Mutating a nanobody against a Neocallimastigaceae ssDNA-binding protein

The target was the ssDNA-binding transcriptional regulator from Neocallimastigaceae.

Target sequence: MENKGKVGKVESNEDGSYTIQLDNKRRVQVSNFKNMTFVDIREFYKNSNNEYRPSKKGISLTMDAWKQLKESIVEIDHCIEELKTKN

Starting nanobody, numbered sequentially along the chain: QVQLQESGGGSVQAGGSLTLSCAASGYTDDNYFIGWFRQAPGKENEGVAAIFIGNDSTTYADSVKGRFTISRDNAKDTVYLRMNSLKPEDTAIYYCASANFAGDNLEESAYWGQGTQVTVSS

This is the structural model for those sequences.
């Protein structure tokens, strides 16, 4: 019942992967599979046994896609501000 | 019942080409990748190339970029690895494998084919 890690903190998993909780439902998972690294952003749900499980709602990013997203953060913030000033 | 079946391995001389195929079935969503992984004698299993079924994004190991191409035939659920400019260092058993990102643990939930031998002679 305590599947509420601290938001924004990196937790190390036994398989060597990492989890960062974004809110009470969404997590970032960083993992390797045979020297390939994936960044997965995904909604988790609580099943009938009160356990949190990954849902089908999410996106997995290659390292190239992650790099492009990271490099776009300033532009995304700019777009957000543009929308505020136009309304 | 996820099932993966590789084909297309064999022997070629350096500089030659081979195409591997992976027939995949039994998936119920598009939250998975299908990839090629290889193990040379005395070395650890390493990723070669993968394709994300939900959006067709691809990734490659640095050692094969520009020489290998992963692609997908949606009509048959078949993933291909076209290998050009083969080198003796590419000699390995090549495995088709998949894992689902909506599963708990990629390595424990992975499905693996039987493997196909690729041998590149000098």
């Amino acid at each position: 019942m305590e599947n509420k890690g601290k938001v924004g903190k990196v937790e190390s998993n036994e398989d060597g992967s990492y989890t960062i909780q974004l809110d009470n439902k969404r997590r970032v998972q960083v993992s390797n599979f045979k020297n390939m690294t994936f960044v997965d952003i995904r909604e988790f749900y609580k099943n009938s046994n009160n356990e949190y499980r990954p849902s089908k709602k999410g996106i997995s990013l290659t390292m190239d896609a992650w790099k492009q997203l990271k490099e776009s953060i300033v532009e995304i913030d700019h777009c957000i501000e543009e929308l505020k000033t136009k309304n | 019942q996820v099932q993966l079946q590789e084909s297309g391995g064999g022997s070629v001389q350096a500089g030659g080409s081979l195409t591997l195929s992976c027939a995949a079935s039994g998936y119920t969503d598009d939250n998975y990748f299908i990839g090629w992984f290889r193990q040379a004698p005395g070395k650890e299993n390493e990723g070669v190339a993968a394709i994300f079924i939900g959006n067709d994004s691809t990734t490659y190991a640095d050692s094969v970029k520009g020489r290998f191409t992963i692609s997908r035939d949606n009509a048959k659920d078949t993933v291909y690895l076209r290998m050009n400019s083969l080198k003796p260092e590419d000699t390995a058993i090549y495995y088709c494998a998949s894992a689902n990102f909506a599963g708990d643990n990629l390595e424990e939930s992975a499905y693996w084919g039987q493997g196909t031998q690729v041998t590149v002679s000098s």

All structures and binding changes described here were predicted by computation, not observed in an experiment.

Design 1. D29->P/F33->N changed two CDR1 residues: D29 lay against target K56, and binder F33 against target F33 and F38. The variant was dropped, with far worse predicted binding than the starting nanobody, which remained the reference. The model could not place it reliably on the target. Losing the aromatic contact was a plausible cause, though proline may also have distorted the loop.

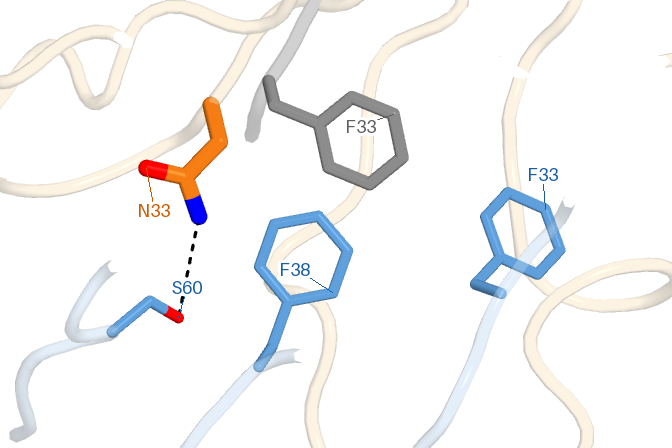
Binder F33->N near target F33, F38 and S60, with the old side chain gray, the new one orange and target residues blue. Only one of the repeated predictions is pictured each time, with dashes for its possible hydrogen bonds; the text follows the consensus of the predictions, so the two can differ.

Design 2. F33->Q/S57->D replaced the same binder ring, along with a CDR2 serine that grazed target T62. Predicted binding fell steeply. Again no dependable complex emerged. Both designs had put a polar amide at binder position 33, suggesting that the target's phenylalanines needed a hydrophobic partner, although neither tested this alone.

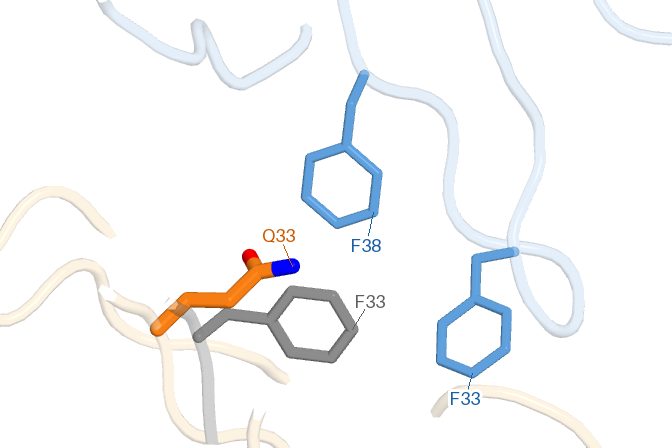
Binder F33->Q beside target F33 and F38.

Design 3. G103->A/N105->S altered CDR3 residues that brushed target P54 and D15, respectively. With these in place, the binder outperformed the reference in the prediction, and both mutations were carried forward. The two contacts stayed faint, but the intervening binder D104 now rested against target R53, its salt-bridge partner. Alanine, being less flexible than glycine, may have steadied the loop, though the serine could also have contributed.

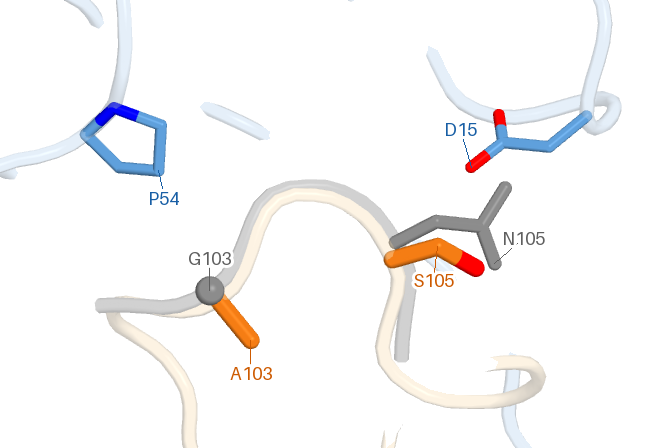
Binder G103->A/N105->S with target D15 and P54.

Design 4. F52->I/T58->I fell in CDR2, where F52 covered target F38, S60, L61 and T62, and T58 just reached target T62. The computed effect was to improve binding, and this design became the reference. I52 kept the ring's partners, while I58 skimmed target T62 and D64. Binder N55 gained a hydrogen bond to the backbone of target S60, and binder D29 left target K56. The pair perhaps let CDR2 seat more closely.

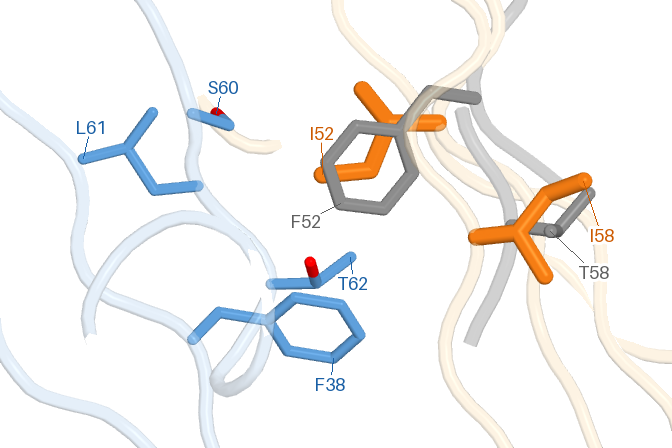
Binder F52->I/T58->I with target F38, S60, L61 and T62.

Design 5. T28->I/E107->K replaced a CDR1 threonine that grazed target K56 and reversed the charge of a CDR3 glutamate salt-bridged to target K34. By the model's reckoning, the variant bound about as well as the reference, which was retained. I28 made no lasting contact, and K107 only brushed target F33. Binder Y27 gained a hydrogen bond to target K56, and binder A102 shifted from there to target R42. The salt bridge thus seemed dispensable, or at least replaceable.

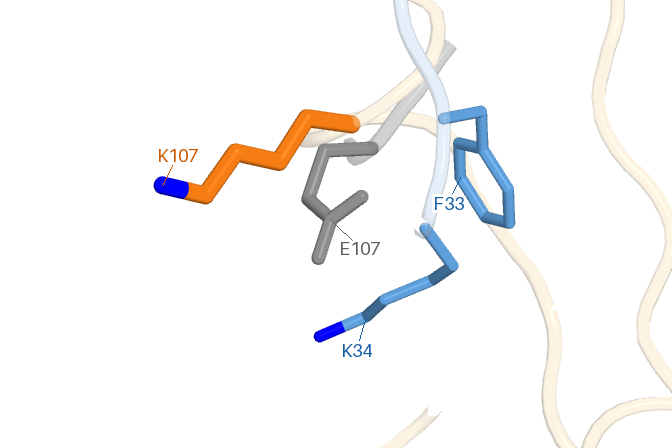
Binder E107->K near target F33 and K34.

Design 6. D104->I/L106->Q changed CDR3, where D104 paired with target R53 and L106 leaned on target F33. So mutated, the binder was expected to bind far less readily. I104 lay against target F33 and F38 instead, Q106 had no stable partner, and binder F101 lost its contacts with target D40 and R42. Removing a charge pair and a hydrophobic contact together probably rearranged the loop.

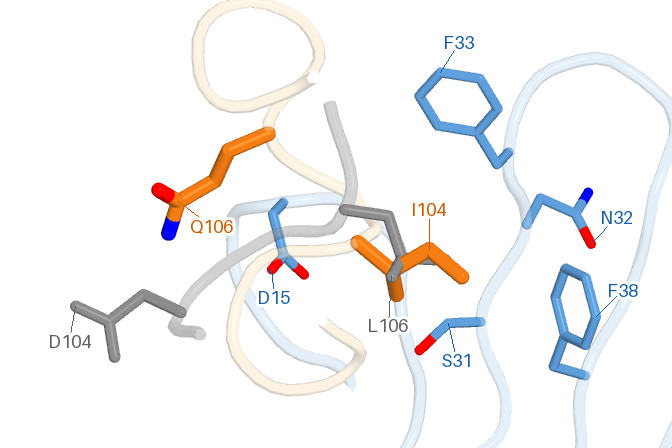
Binder D104->I/L106->Q, with the old binder overlaid on the new pose, near target D15, S31, N32, F33 and F38.

Design 7. A97->I/F101->H also lay in CDR3. A97 had no lasting target contact, whereas F101 sat against target F38, D40 and S60, its backbone hydrogen-bonded to target R42. This variant was discarded as a far weaker predicted binder. I97 reached target F33, and binder W112 lost its contact there. H101 kept target F38 and hydrogen-bonded to S60, but gave up D40 and R42. Histidine may have filled the site poorly, or isoleucine may have crowded its neighbors.

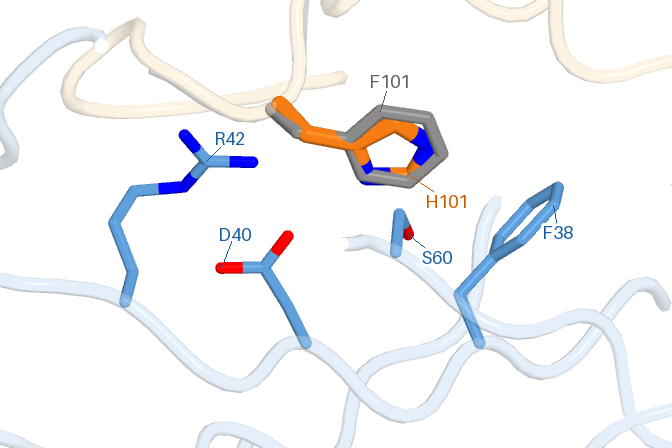
Binder F101->H among target F38, D40, R42 and S60.

Design 8. N31->Q/F33->Y enlarged two CDR1 residues. N31 lay along target K56 and hydrogen-bonded to its backbone and to target R42, while binder F33 met target F33 and F38. Modelled binding dropped sharply. Y33 kept both aromatic partners and Q31 still reached R42, but the bond to the K56 backbone vanished, as did the salt bridge from binder E107 to target K34. The site seemed to leave little room for an extra methylene, an extra hydroxyl or both.

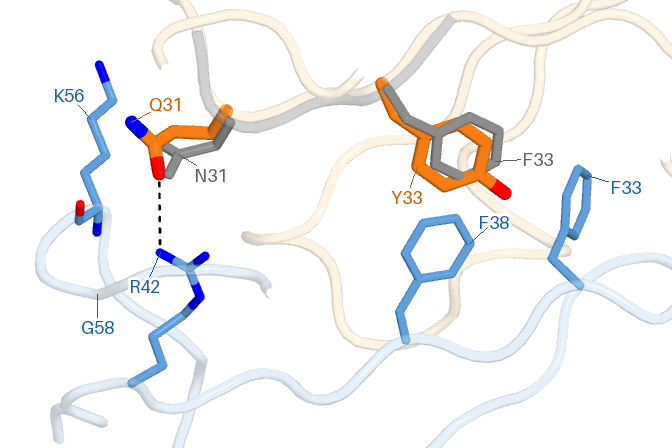
Binder N31->Q/F33->Y with target F33, F38, R42, K56 and G58.

Design 9. I52->A/A103->F shrank the CDR2 residue covering target F38, S60, L61 and T62, and enlarged a CDR3 residue at the edge of target P54. With this pair, the binder fell far short of the reference in predicted binding. A52 kept only a glancing contact with target S60, and F103 still scarcely reached P54. The likeliest cause was the space left empty at position 52.

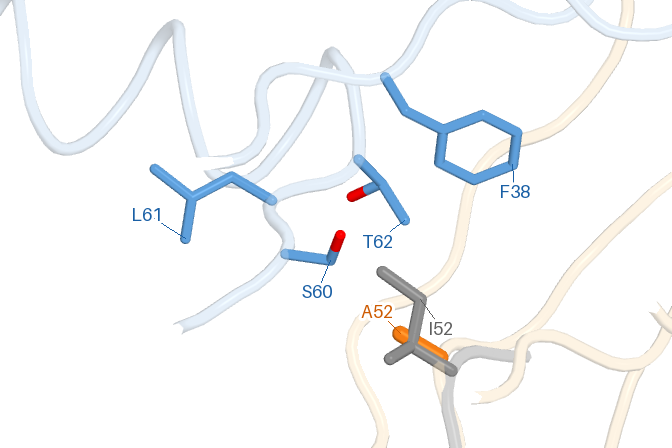
Binder I52->A facing target F38, S60, L61 and T62.

Design 10. F33->Y/E107->I altered the binder ring lying on target F33 and F38 and the glutamate paired with target K34. The predicted effect was to reduce binding. I107 spread over target D15, S31, N32 and F33, but Y33 retained only target F38. Binder L106 lost target F33, and binder A50 lost target M36. The new contacts apparently displaced more useful ones.

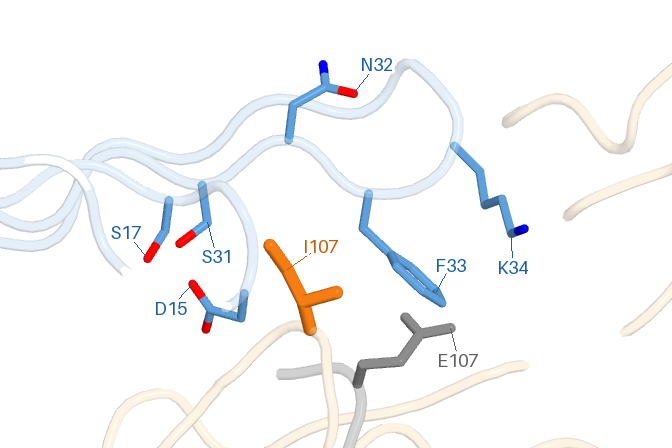
Binder E107->I with target D15, S17, S31, N32, F33 and K34.

Design 11. A102->E/A110->D put acids in place of CDR3 alanines that touched target K56 and F33, respectively. The model judged this a much weaker binder than the reference. E102 lay along target S55 and K56 without forming a salt bridge, and D110 stayed against target F33. Binder N31 lost its bond to target R42, and binder E107 its bridge to target K34. Holding a carboxylate against an aromatic ring may have added to the cost.

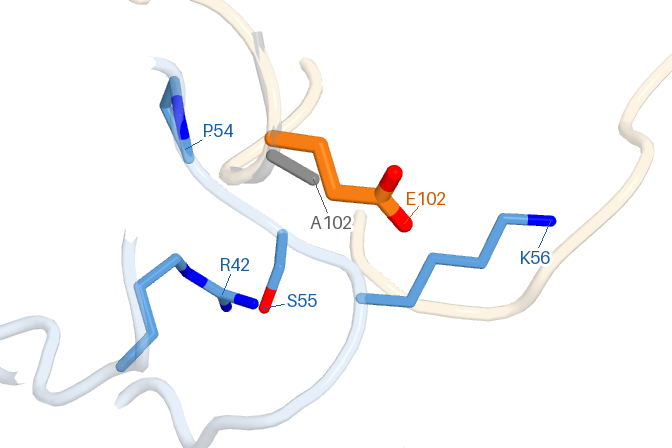
Binder A102->E near target R42, P54, S55 and K56.

Design 12. I53->L/S57->G changed CDR2, where I53 had no lasting target contact and S57 skimmed target T62 and A65. The binder was now predicted to bind more readily and became the reference. L53 remained off the target, and G57 only grazed T62. Binder A102 moved from target K56 to R42, while the backbone of binder F101 lost its bond to R42. These contacts did not readily explain the gain.

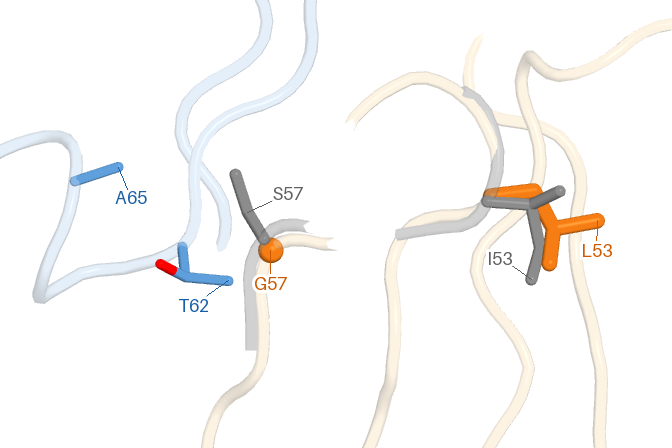
Binder I53->L/S57->G with target T62 and A65.

Design 13. N55->G/S105->R removed the CDR2 side chain bonded to the backbone of target S60 and lengthened a CDR3 residue that brushed target D15. The variant was set aside, as its predicted binding was worse. G55 made no stable contact, and R105 barely reached target E14 and D15. A hydrogen bond had probably been given up without a salt bridge in return.

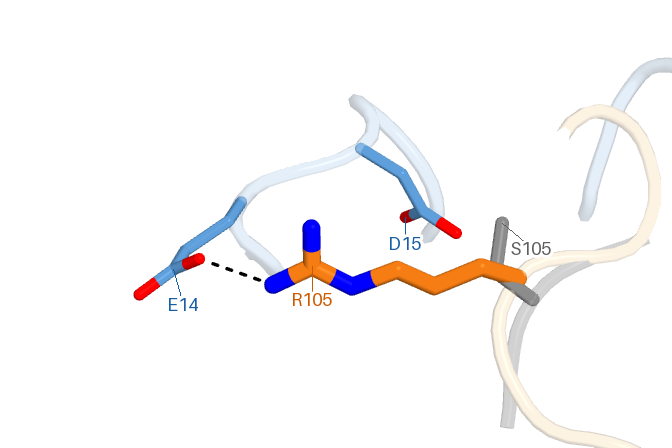
Binder S105->R near target E14 and D15.

Design 14. N55->D/F101->Y changed that same asparagine and the binder ring seated on target F38, D40 and S60. Computed binding fell a long way. D55 lost the hydrogen bond, Y101 lost target D40, and binder A102 parted from target R42. Aspartate cannot donate a hydrogen bond as asparagine's side chain can, and the tyrosine hydroxyl may have fitted poorly, so either could have been responsible.

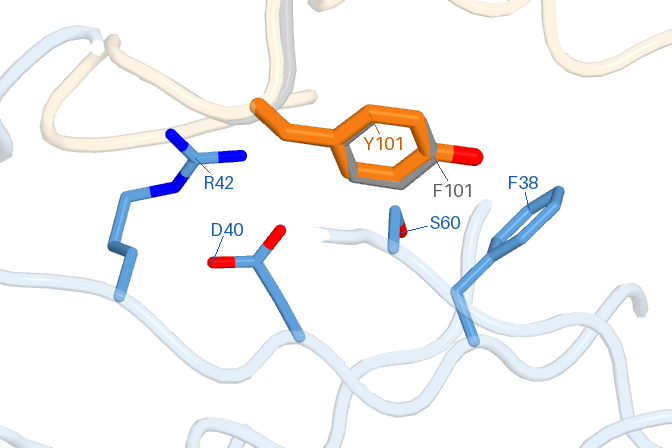
Binder F101->Y among target F38, D40, R42 and S60.

Design 15. F101->W/S105->Y enlarged the binder ring on target F38, D40 and S60 and the serine beside target D15. With both in place, the binder underperformed the reference in the model. W101 kept the same partners, Y105 settled against target N13 and D15, and binder A102 slid from target R42 to K56. The contacts offered no clear reason for the decline, though the bulk may have strained CDR3.

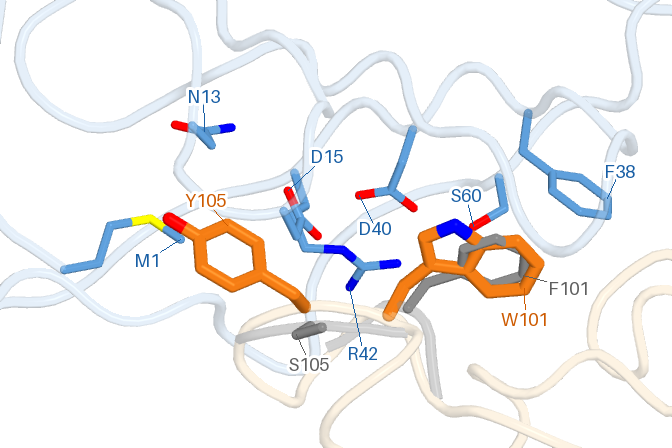
Binder F101->W/S105->Y with target M1, N13, D15, F38, D40, R42 and S60.

Design 16. N31->V/D104->Q replaced the asparagine bonded to target R42 and the K56 backbone, and the aspartate paired with target R53. What this did to predicted binding was weaken it. V31 touched K56 but formed neither hydrogen bond. Q104 lay against target R53 and P54 and bonded to the backbone of target Y52. These contacts apparently did not repay the lost hydrogen bonds and salt bridge.

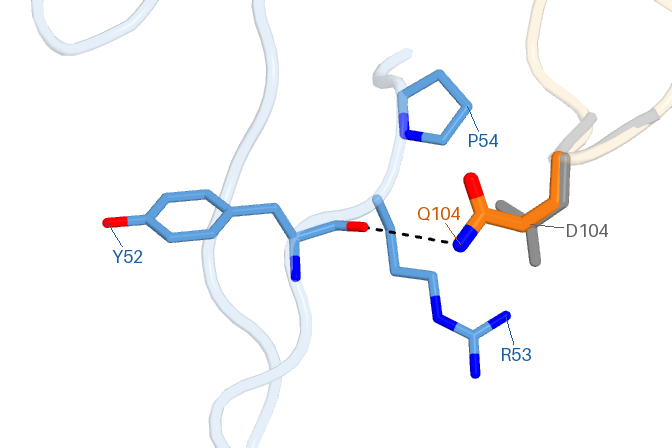
Binder D104->Q beside target Y52, R53 and P54.

Design 17. N31->E/A102->D placed acids at two binder positions that contacted target R42, with N31 also bonded to the backbone of target K56. By the model's estimate, the variant was a weaker binder than the reference. E31 formed a salt bridge with R42 and both acids touched K56, but the backbone bond was gone, as was the bridge from binder E107 to target K34. Complementary charge seemingly could not replace the fit of the original side chains.

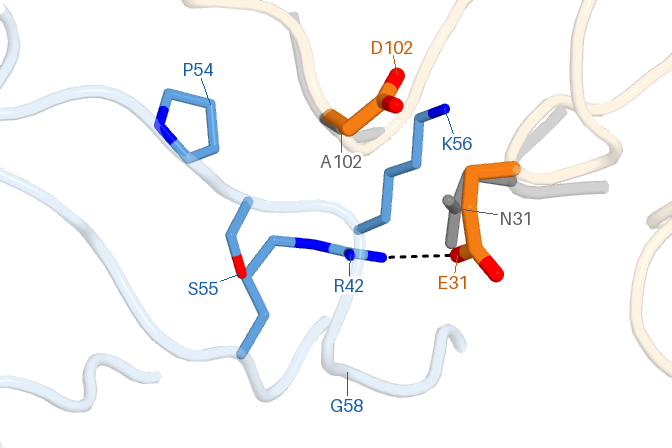
Binder N31->E/A102->D with target R42, P54, S55, K56 and G58.

The best overall was design 12, which carried F52->I/I53->L/S57->G/T58->I/G103->A/N105->S and was predicted, with a confidently modelled interface, to bind far better than the starting nanobody.

Final sequence: QVQLQESGGGSVQAGGSLTLSCAASGYTDDNYFIGWFRQAPGKENEGVAAIILGNDGITYADSVKGRFTISRDNAKDTVYLRMNSLKPEDTAIYYCASANFAADSLEESAYWGQGTQVTVSS

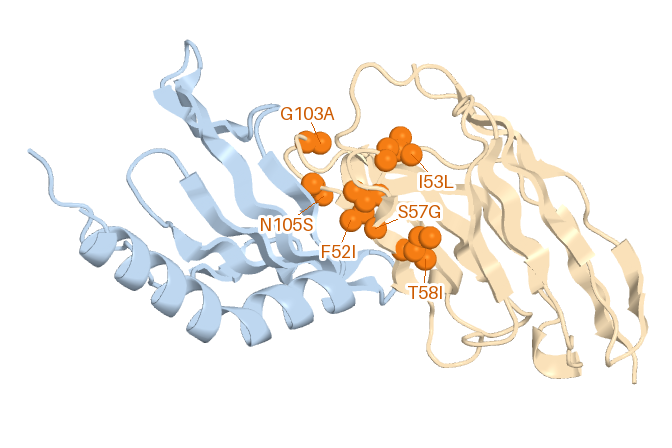
The whole final complex, with the target pale blue, the binder pale orange and side chains that differ from the start as orange spheres.

The predictions favored a hydrophobic core over target F33, M36 and F38. The binder supplied it through phenylalanines at 33 and 101, isoleucine at 52, leucine at 106 and alanine at 110, supported by the unmutated F37, A50 and W112. Around that core, they favored short polar side chains: binder N31 for target R42 and the K56 backbone, binder N55 for the backbone of target S60, and binder D104 for target R53. The gains came from modest, uncharged substitutions in CDR2 and CDR3, mostly at the rim of the interface.

Because mutations came in pairs, each single-position preference remained an inference. The designs that the model disfavored made binder positions 33 or 101 more polar or larger, cut 52 down to alanine, put acids at 102 or 110, or replaced N31, N55 or D104, even when they gained new contacts in exchange.